# Shaping a minibinder against a Catenovulum methyltransferase

Our target was methylated-DNA--[protein]-cysteine S-methyltransferase from Catenovulum.

Target sequence: MRPIAQAIIMTPIGKIAVMNTEQALTQIDLQAQSVPYQLAAANSLTSIIVEQINAYFAKEIETFELPIDVKGTQFQEKVWRALGDIPFGKCLTYGELATHIETSARAIGGACRNNPIPIVIPCHRIVAANGIGGYSGQWRLGRKVDIKRWLLKHEQSEERQSR

Starting minibinder: PPGVRIVYEPDGSLVVRMPASLATSAAIDEQLRVLLDNAQRRGLGGVGVAVFEEDGFVVIVAKKVPREDAEALKRRLRRIIERHARLLAQ

Predicted starting complex, target first:
């Protein structure tokens, strides 16, 4: 049985799939080009999610105003909430967040890999002390795309647009 | 092909609506590439293109399409849909 998505969005970082109930966003898959998703009927929340994702990529919004419903361990949810507090265009290191919520950098990395709604929960804003750190690369239009690097550059690219 | 509509909206959206029977992965992907490449050429490289299903139709929505591009894009998208429809008939 093919996985189900309420929308597919072709973005500068490739195809992404959106899964939502009538009440909340539940999953974003950044690897949708490699998965044969079956489309389910969109609902009114689907349209709002698609509009905000498009607006984020168009630099029209810096924050998402969406109901979310993500399930994880109490620790994972603590990390995901803390990630949500990192502003657009800002970063923390794994160590900095680890100190803030009193855990290890390794444990934060694990929670980031299990983030069910990347972009909206901004795990891309956590970086290694010696650089960007890990995040899966993505092929798009026959090109490899470093998704995390792209998102960080996108959020910091004010040199091309006025404030 | 019957049931295909491509409309340029006053708000700058280009909307493709095609029967799901014509909406193969290859047909959708080629249209998405055309729309995204056009946005990148216009300096709108951050704008995504959405695909969803509605009432047995697959709908593709591209926002912020310049009006001067609309007719050329409509023709190009229609040719893509027609080519893929012919391949399905073989």
């Amino acid at each position: 049985m093919r996985p189900i998505a309420q929308a597919i969005i072709m973005t500068p970082i490739g195809k992404i799939a959106v899964m939502n109930t009538e009440q909340a966003l539940t999953q974003i898959d950044l690897q949708a080009q490699s998965v044969p998703y079956q489309l389910a009927a969109a609902n009114s929340l689907t349209s709002i999610i698609v509009e905000q994702i498009n607006a984020y990529f168009a630099k029209e919004i810096e924050t998402f105003e969406l109901p979310i419903d993500v399930k994880g361990t109490q620790f994972q949810e603590k990390v995901w909430r803390a990630l949500g507090d990192i502003p657009f265009g800002k970063c923390l290191t794994y160590g900095e967040l680890a100190t803030h919520i009193e855990t290890s950098a390794r444990a934060i990395g694990g929670a980031c890999r299990n983030n069910p709604i990347p972009i909206v929960i901004p795990c891309h804003r956590i970086v290694a002390a010696n650089g960007i750190g890990g995040y899966s690369g993505q092929w798009r239009l026959g090109r490899k795309v470093d998704i995390k690097r792209w998102l960080l550059k996108h959020e910091q690219s004010e040199e091309r647009q006025s404030r | 092909p019957p049931g295909v509509r491509i409309v340029y909206e006053p708000d700058g959206s280009l909307v493709v609506r095609m029967p799901a029977s014509l909406a193969t992965s290859a047909a959708i992907d080629e249209q998405l590439r055309v729309l995204l490449d056009n946005a990148q050429r216009r300096g709108l490289g951050g704008v995504g293109v959405a695909v969803f299903e509605e009432d047995g139709f697959v709908v593709i929505v591209a926002k912020k399409v310049p009006r001067e591009d609309a007719e050329a894009l409509k023709r190009r998208l229609r040719r893509i849909i027609e080519r893929h429809a012919r391949l399905l008939a073989q």

Every structure and every effect on binding described here came from computation, not experiment.

## Round 1: G48L+V51L

We began with G48L+V51L, which ranked worse than the starting design, our parent. The binder's loop residue Gly48 had grazed the target's Ile9, Met10 and Asn54, while Val51, in strand 3, hydrogen-bonded backbone to backbone with target Ile8. The variant could not be placed reliably, and neither leucine could be singled out.

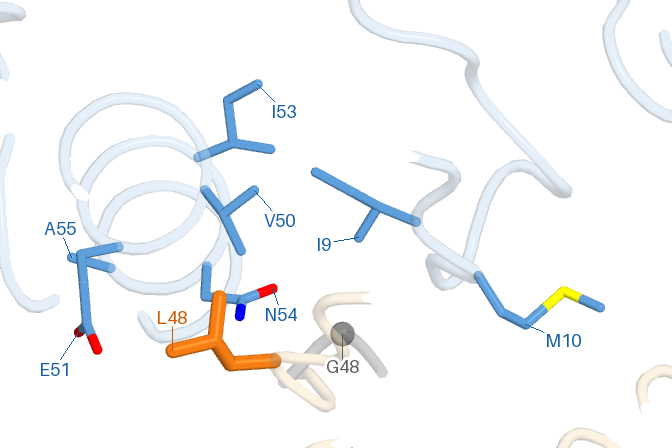
G48L overlaid on the parent's pose near target Ile9, Met10 and Asn54, with the old side chain gray, the new orange and target residues blue. These views use one predicted model apiece and draw its polar contacts as dashes; the text goes by what most predictions agree on, which may be fewer bonds.

## Round 2: V51A

With V51A, predicted affinity rose sharply, giving us a new parent. Alanine kept the backbone bond to target Ile8, and binder Glu53 now packed against target Ala41. That bond needs no particular side chain, so a smaller one perhaps let the strands settle together more comfortably.

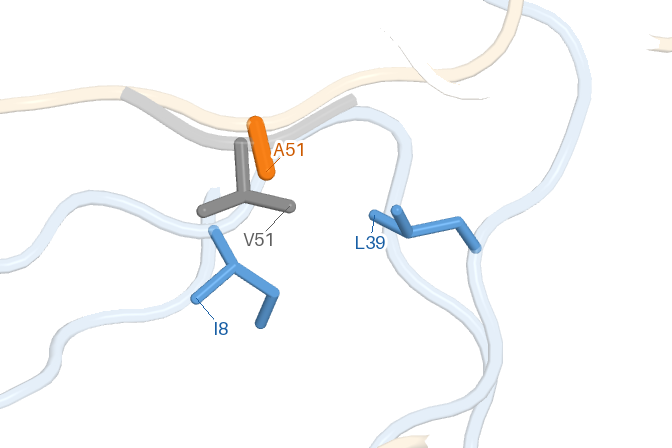
V51A beside target Ile8 and Leu39.

## Round 3: L32V

L32V, in binder helix 1, ranked far lower and was dropped. Valine still touched target Met10, and the helix gained contacts with target Tyr37, but binder Asp29 lost its salt bridge to target Lys15, among other losses. The shorter side chain may have seated the helix differently.

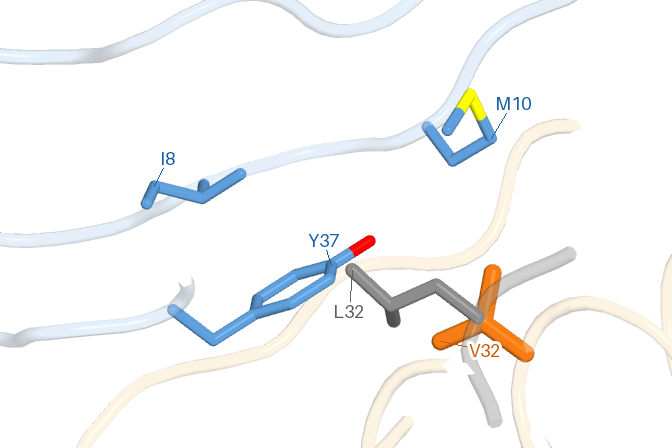
L32V with target Ile8, Met10 and Tyr37.

## Round 4: I28L+L36V

The helix pair I28L+L36V was predicted to be deleterious, so the parent stayed. Binder position 28 gave up a glancing contact with target Leu39, and position 36 kept target Met10 but lost Thr11. Binder Gly46 also lost its backbone bond to target Ala58. Valine's shorter reach might have mattered, though neither substitution was tried alone.

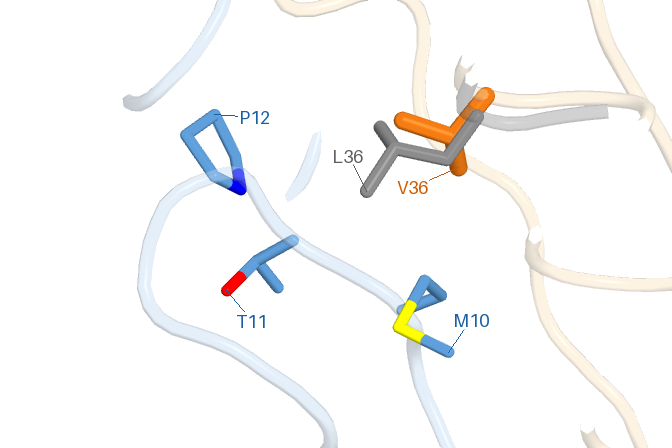
L36V near target Met10, Thr11 and Pro12.

## Round 5: S25T+V58F

S25T+V58F was much less likely to bind, by the model, and was set aside. Binder Ser25, in helix 1, had brushed the target's Arg2, Lys15 and Pro36, whereas threonine made no lasting contact. In strand 4, phenylalanine lay against target Leu39 as valine had, while binder Leu36 lost target Thr11.

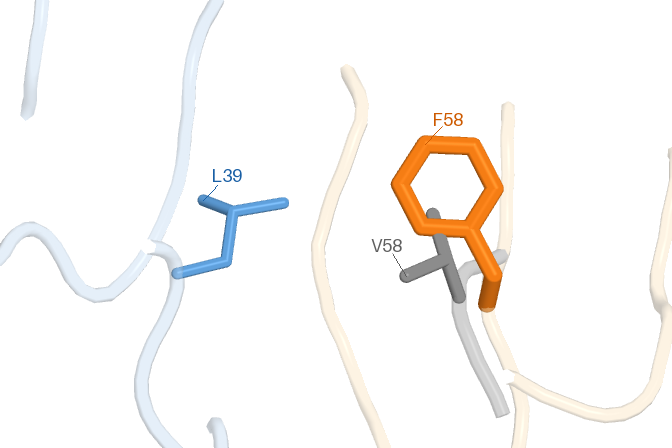
V58F next to target Leu39.

## Round 6: V58F

What about V58F alone? It also ranked far below the parent and was discarded. Where valine had rested on target Leu39, we now had no dependable pose. So phenylalanine did harm without S25T, plausibly because its ring was too bulky here.

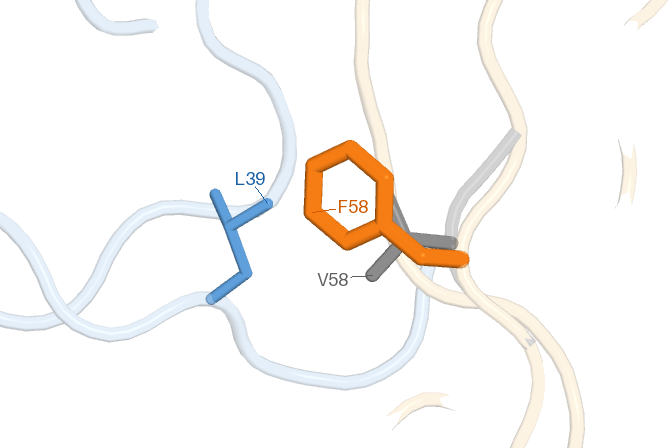
V58F and target Leu39.

## Round 7: A51I

Predicted affinity fell steeply with A51I, and we kept alanine. The parent's backbone bond to target Ile8 gave way to an uncertain placement of the binder. With valine, leucine and isoleucine all appearing in poorer designs, this position seemed to prefer a small side chain.

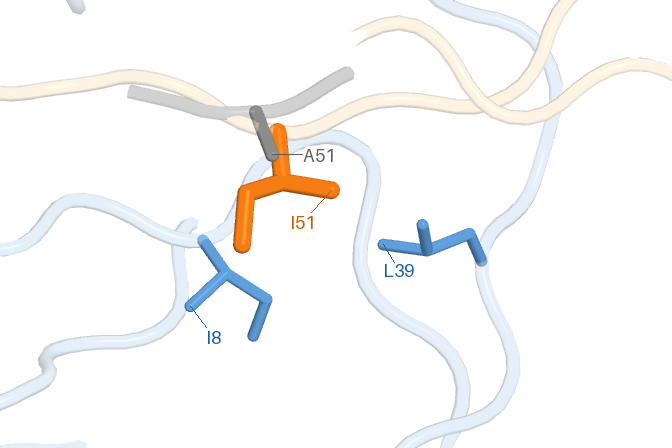
A51I beside target Ile8 and Leu39.

## Round 8: L44Y+G48M

The loop pair L44Y+G48M was predicted to be neutral and was not retained. Tyrosine just reached target Arg163, where leucine had no stable partner, and methionine traded glycine's backbone bond to target Asn54 for packing against it. Helix 1 gained target Tyr37 while binder Ala50 lost target Val50, so gains and losses may have cancelled.

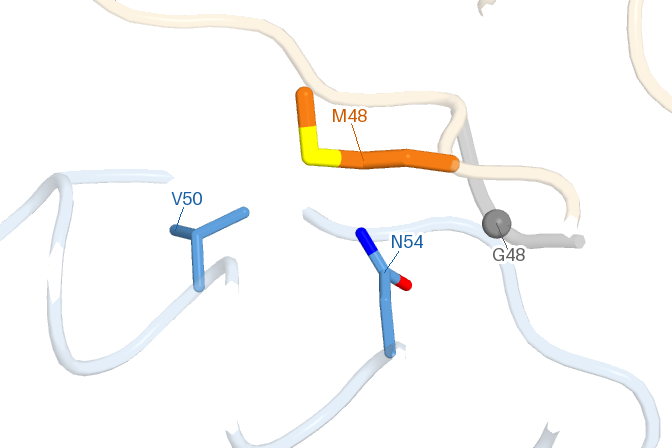
G48M near target Val50 and Asn54, with the old binder overlaid on the new pose.

## Round 9: E53I+V58F

E53I+V58F ranked much worse, leaving the parent in place. Isoleucine, in strand 3, preserved glutamate's packing on target Leu39 and Ala41 and its backbone bond to Ala42, and phenylalanine still met Leu39. Elsewhere, contacts with target Thr11, Val50 and Asn54 were lost. V58F had already been costly alone, so this told us little about isoleucine.

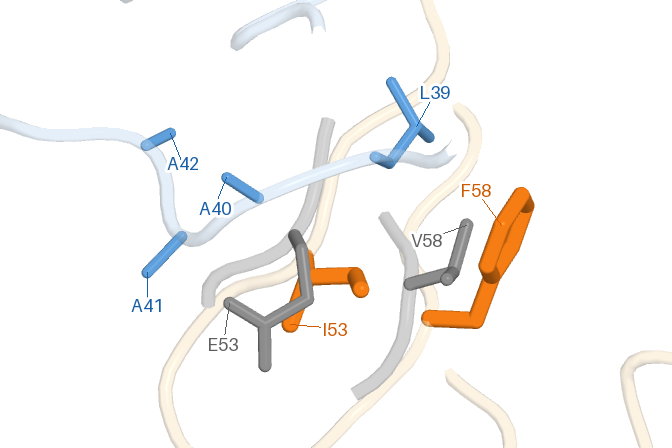
E53I+V58F along target Leu39 to Ala42.

## Round 10: V49Y

V49Y was predicted to be strongly deleterious and went no further. Binder Val49, in strand 3, had paired its backbone with target Met10, but tyrosine yielded no trustworthy complex. A large ring may have crowded that pairing.

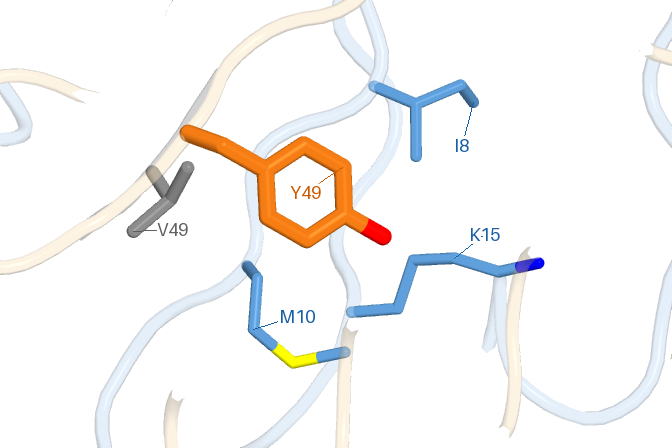
V49Y near target Ile8, Met10 and Lys15.

## Round 11: G48P

G48P ranked far higher and became the parent, carrying V51A along. Proline lacks an amide hydrogen to donate, and glycine's backbone bond to target Asn54 disappeared. In exchange, the ring packed against the target's Ile9, Thr11, Asn54 and Phe57. Binder Ser25, Ile28 and Asp29 also engaged target Tyr37, but they had done so in round 8 without a net gain. The likelier explanation was a compact ring that filled this patch and stiffened the loop.

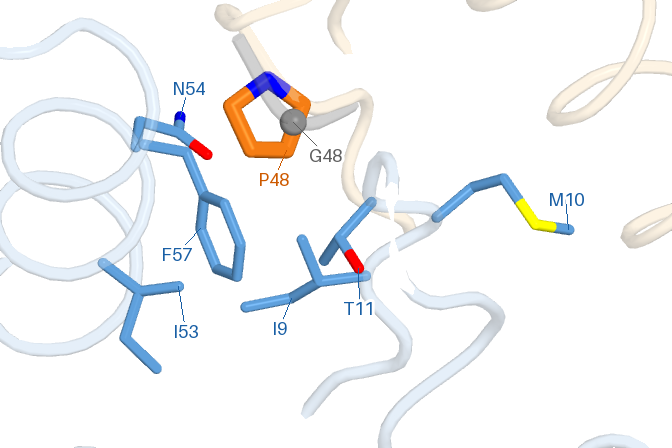
G48P among target Ile9, Thr11, Asn54 and Phe57.

## Round 12: L32P

With L32P, predicted affinity dropped heavily, and the parent stood. Proline touched target Met10 as leucine had, but the helix's contacts with target Tyr37 vanished. Proline disrupts helical hydrogen bonding and, like valine, lacks leucine's reach, either of which could have unsettled the helix.

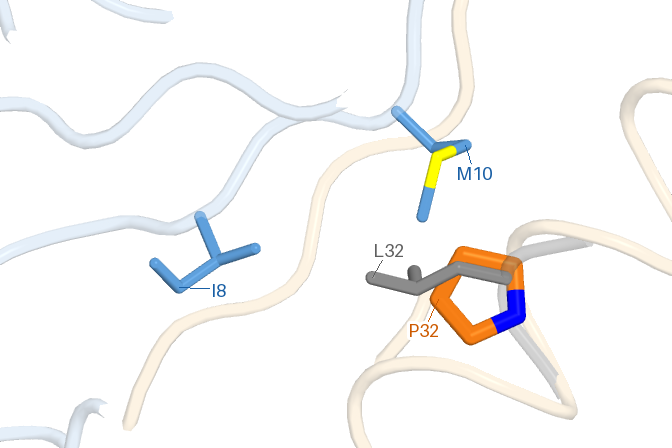
L32P facing target Ile8 and Met10.

## Round 13: E53I

E53I by itself ranked far worse and was not kept. Isoleucine held the backbone bond to target Ala42 and added packing on Leu39 and Ala41, yet helix 1 lost target Tyr37. The local contacts did not explain the drop, a reminder that extra hydrophobic packing need not help.

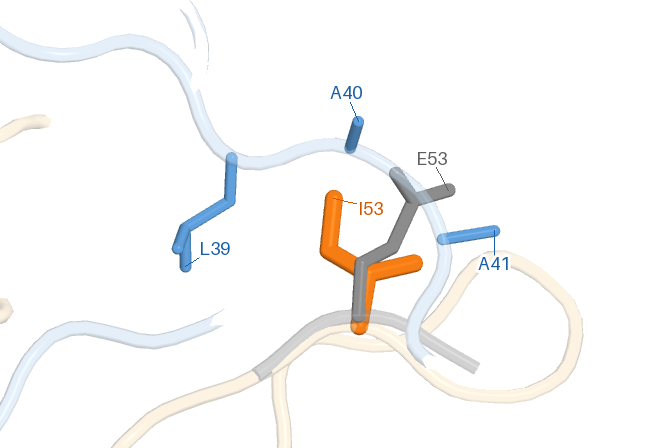
E53I beside target Leu39, Ala40 and Ala41.

## Round 14: K64H

K64H left predicted affinity about the same, so lysine stayed. Histidine, usually uncharged, lost this loop's salt bridge to target Glu60, while binder Phe52 picked up target Ala40. The bridge appeared dispensable.

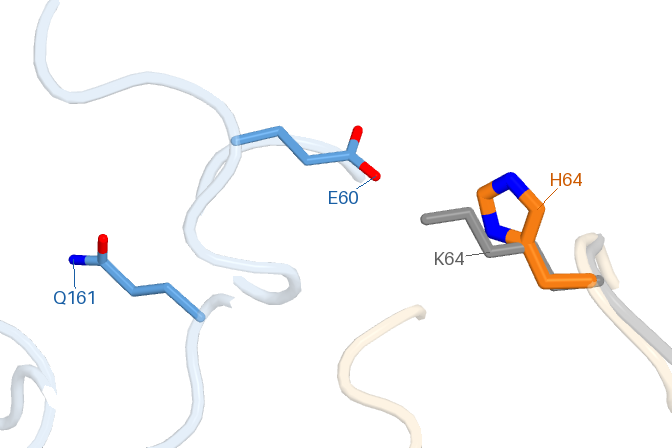
K64H near target Glu60 and Gln161.

## Round 15: G46L+F52M

G46L+F52M was predicted to be beneficial, and both joined the parent. In the loop, leucine replaced glycine's backbone bond to target Ala58 with packing against it. In strand 3, phenylalanine had rested on target Ala7 and Ala42, whereas methionine lay along Leu39, Ala40 and Ala41 and bonded to Ala42's backbone. Its flexibility may have suited that stretch, but we could not divide the credit.

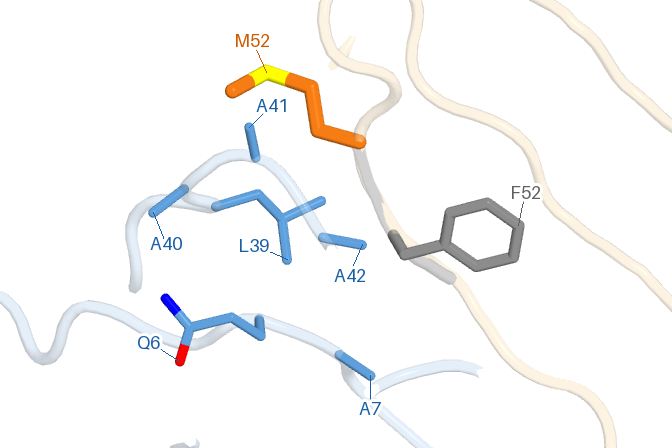
F52M with target Ala7 and Leu39 to Ala42.

## Round 16: G45P

G45P ranked level with the parent and was not adopted. Glycine had skimmed target Phe57 and Ala58. Proline packed against Ala58, but binder Leu46 lost that same contact, so the loop apparently just swapped which residue made it.

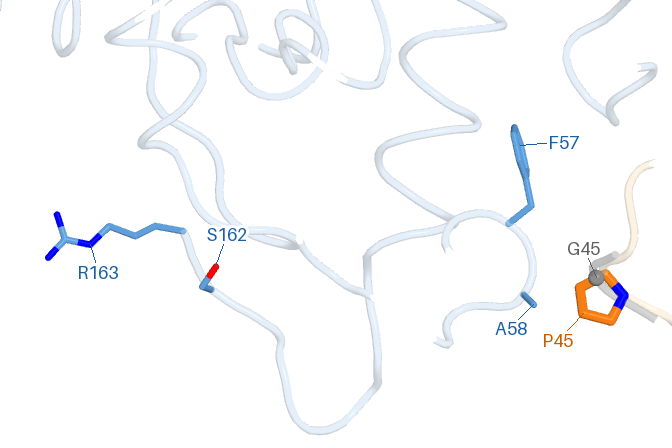
G45P near target Phe57 and Ala58.

## Round 17: L32F

L32F made binding far less likely, by the model, and was dropped. Phenylalanine kept leucine's contacts with target Ile8 and Met10 and added Lys15, but the binder shifted, with its Leu36 and Val47 both losing target Thr11. Since smaller residues had also fared badly, leucine's particular size and shape seemed to matter.

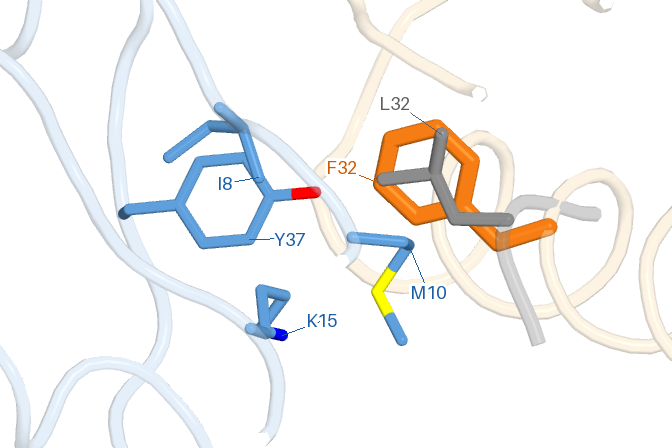
L32F with target Ile8, Met10, Lys15 and Tyr37.

## What this target wanted

The best design came from round 15. It carried G46L+G48P+V51A+F52M and ranked far above the start, with a confidently modelled interface.

Final sequence: PPGVRIVYEPDGSLVVRMPASLATSAAIDEQLRVLLDNAQRRGLGLVPVAAMEEDGFVVIVAKKVPREDAEALKRRLRRIIERHARLLAQ

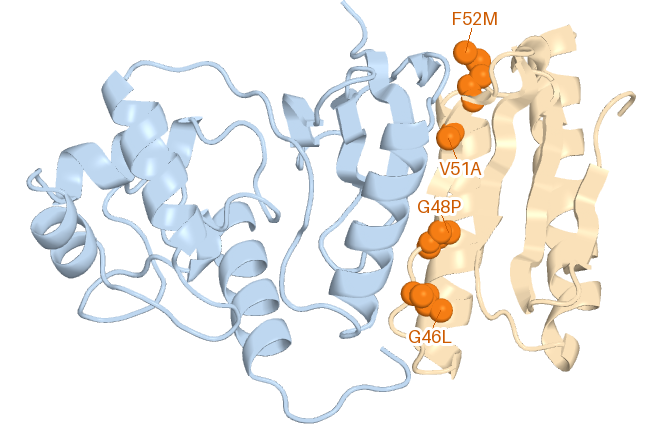
The final complex, with the target pale blue, the binder pale orange and side chains that differ from the start as orange spheres.

The predictions favored backbone pairing along the target's strand at Ile8 to Met10. In the final model, binder Pro48, Ala50 and Met52 bonded to target Met10, Ile8 and Ala42, roles earlier held by positions 49, 51 and 53. The register had thus slipped by one residue, with binder Val47 now covering target Ile9, Thr11, Asn54 and Phe57. Across this binder segment, the model preferred proline at 48, valine at 49, a small residue at 51 and, as a pair, leucine at 46 with methionine at 52.

Hydrophobic packing supported that pairing: binder Leu32 and Leu36 on target Met10, and binder Val58 on target Leu39. Binder Ser25, Ile28 and Asp29 met target Tyr37, with the acidic Asp29 also bridging to target Lys15.

The predictions argued against aromatic rings at binder positions 32, 49 and 58, valine or proline at 32, larger branched residues at 51, and isoleucine at 53. Overall, they favored side chains sized to let the strand and helix settle on the target together.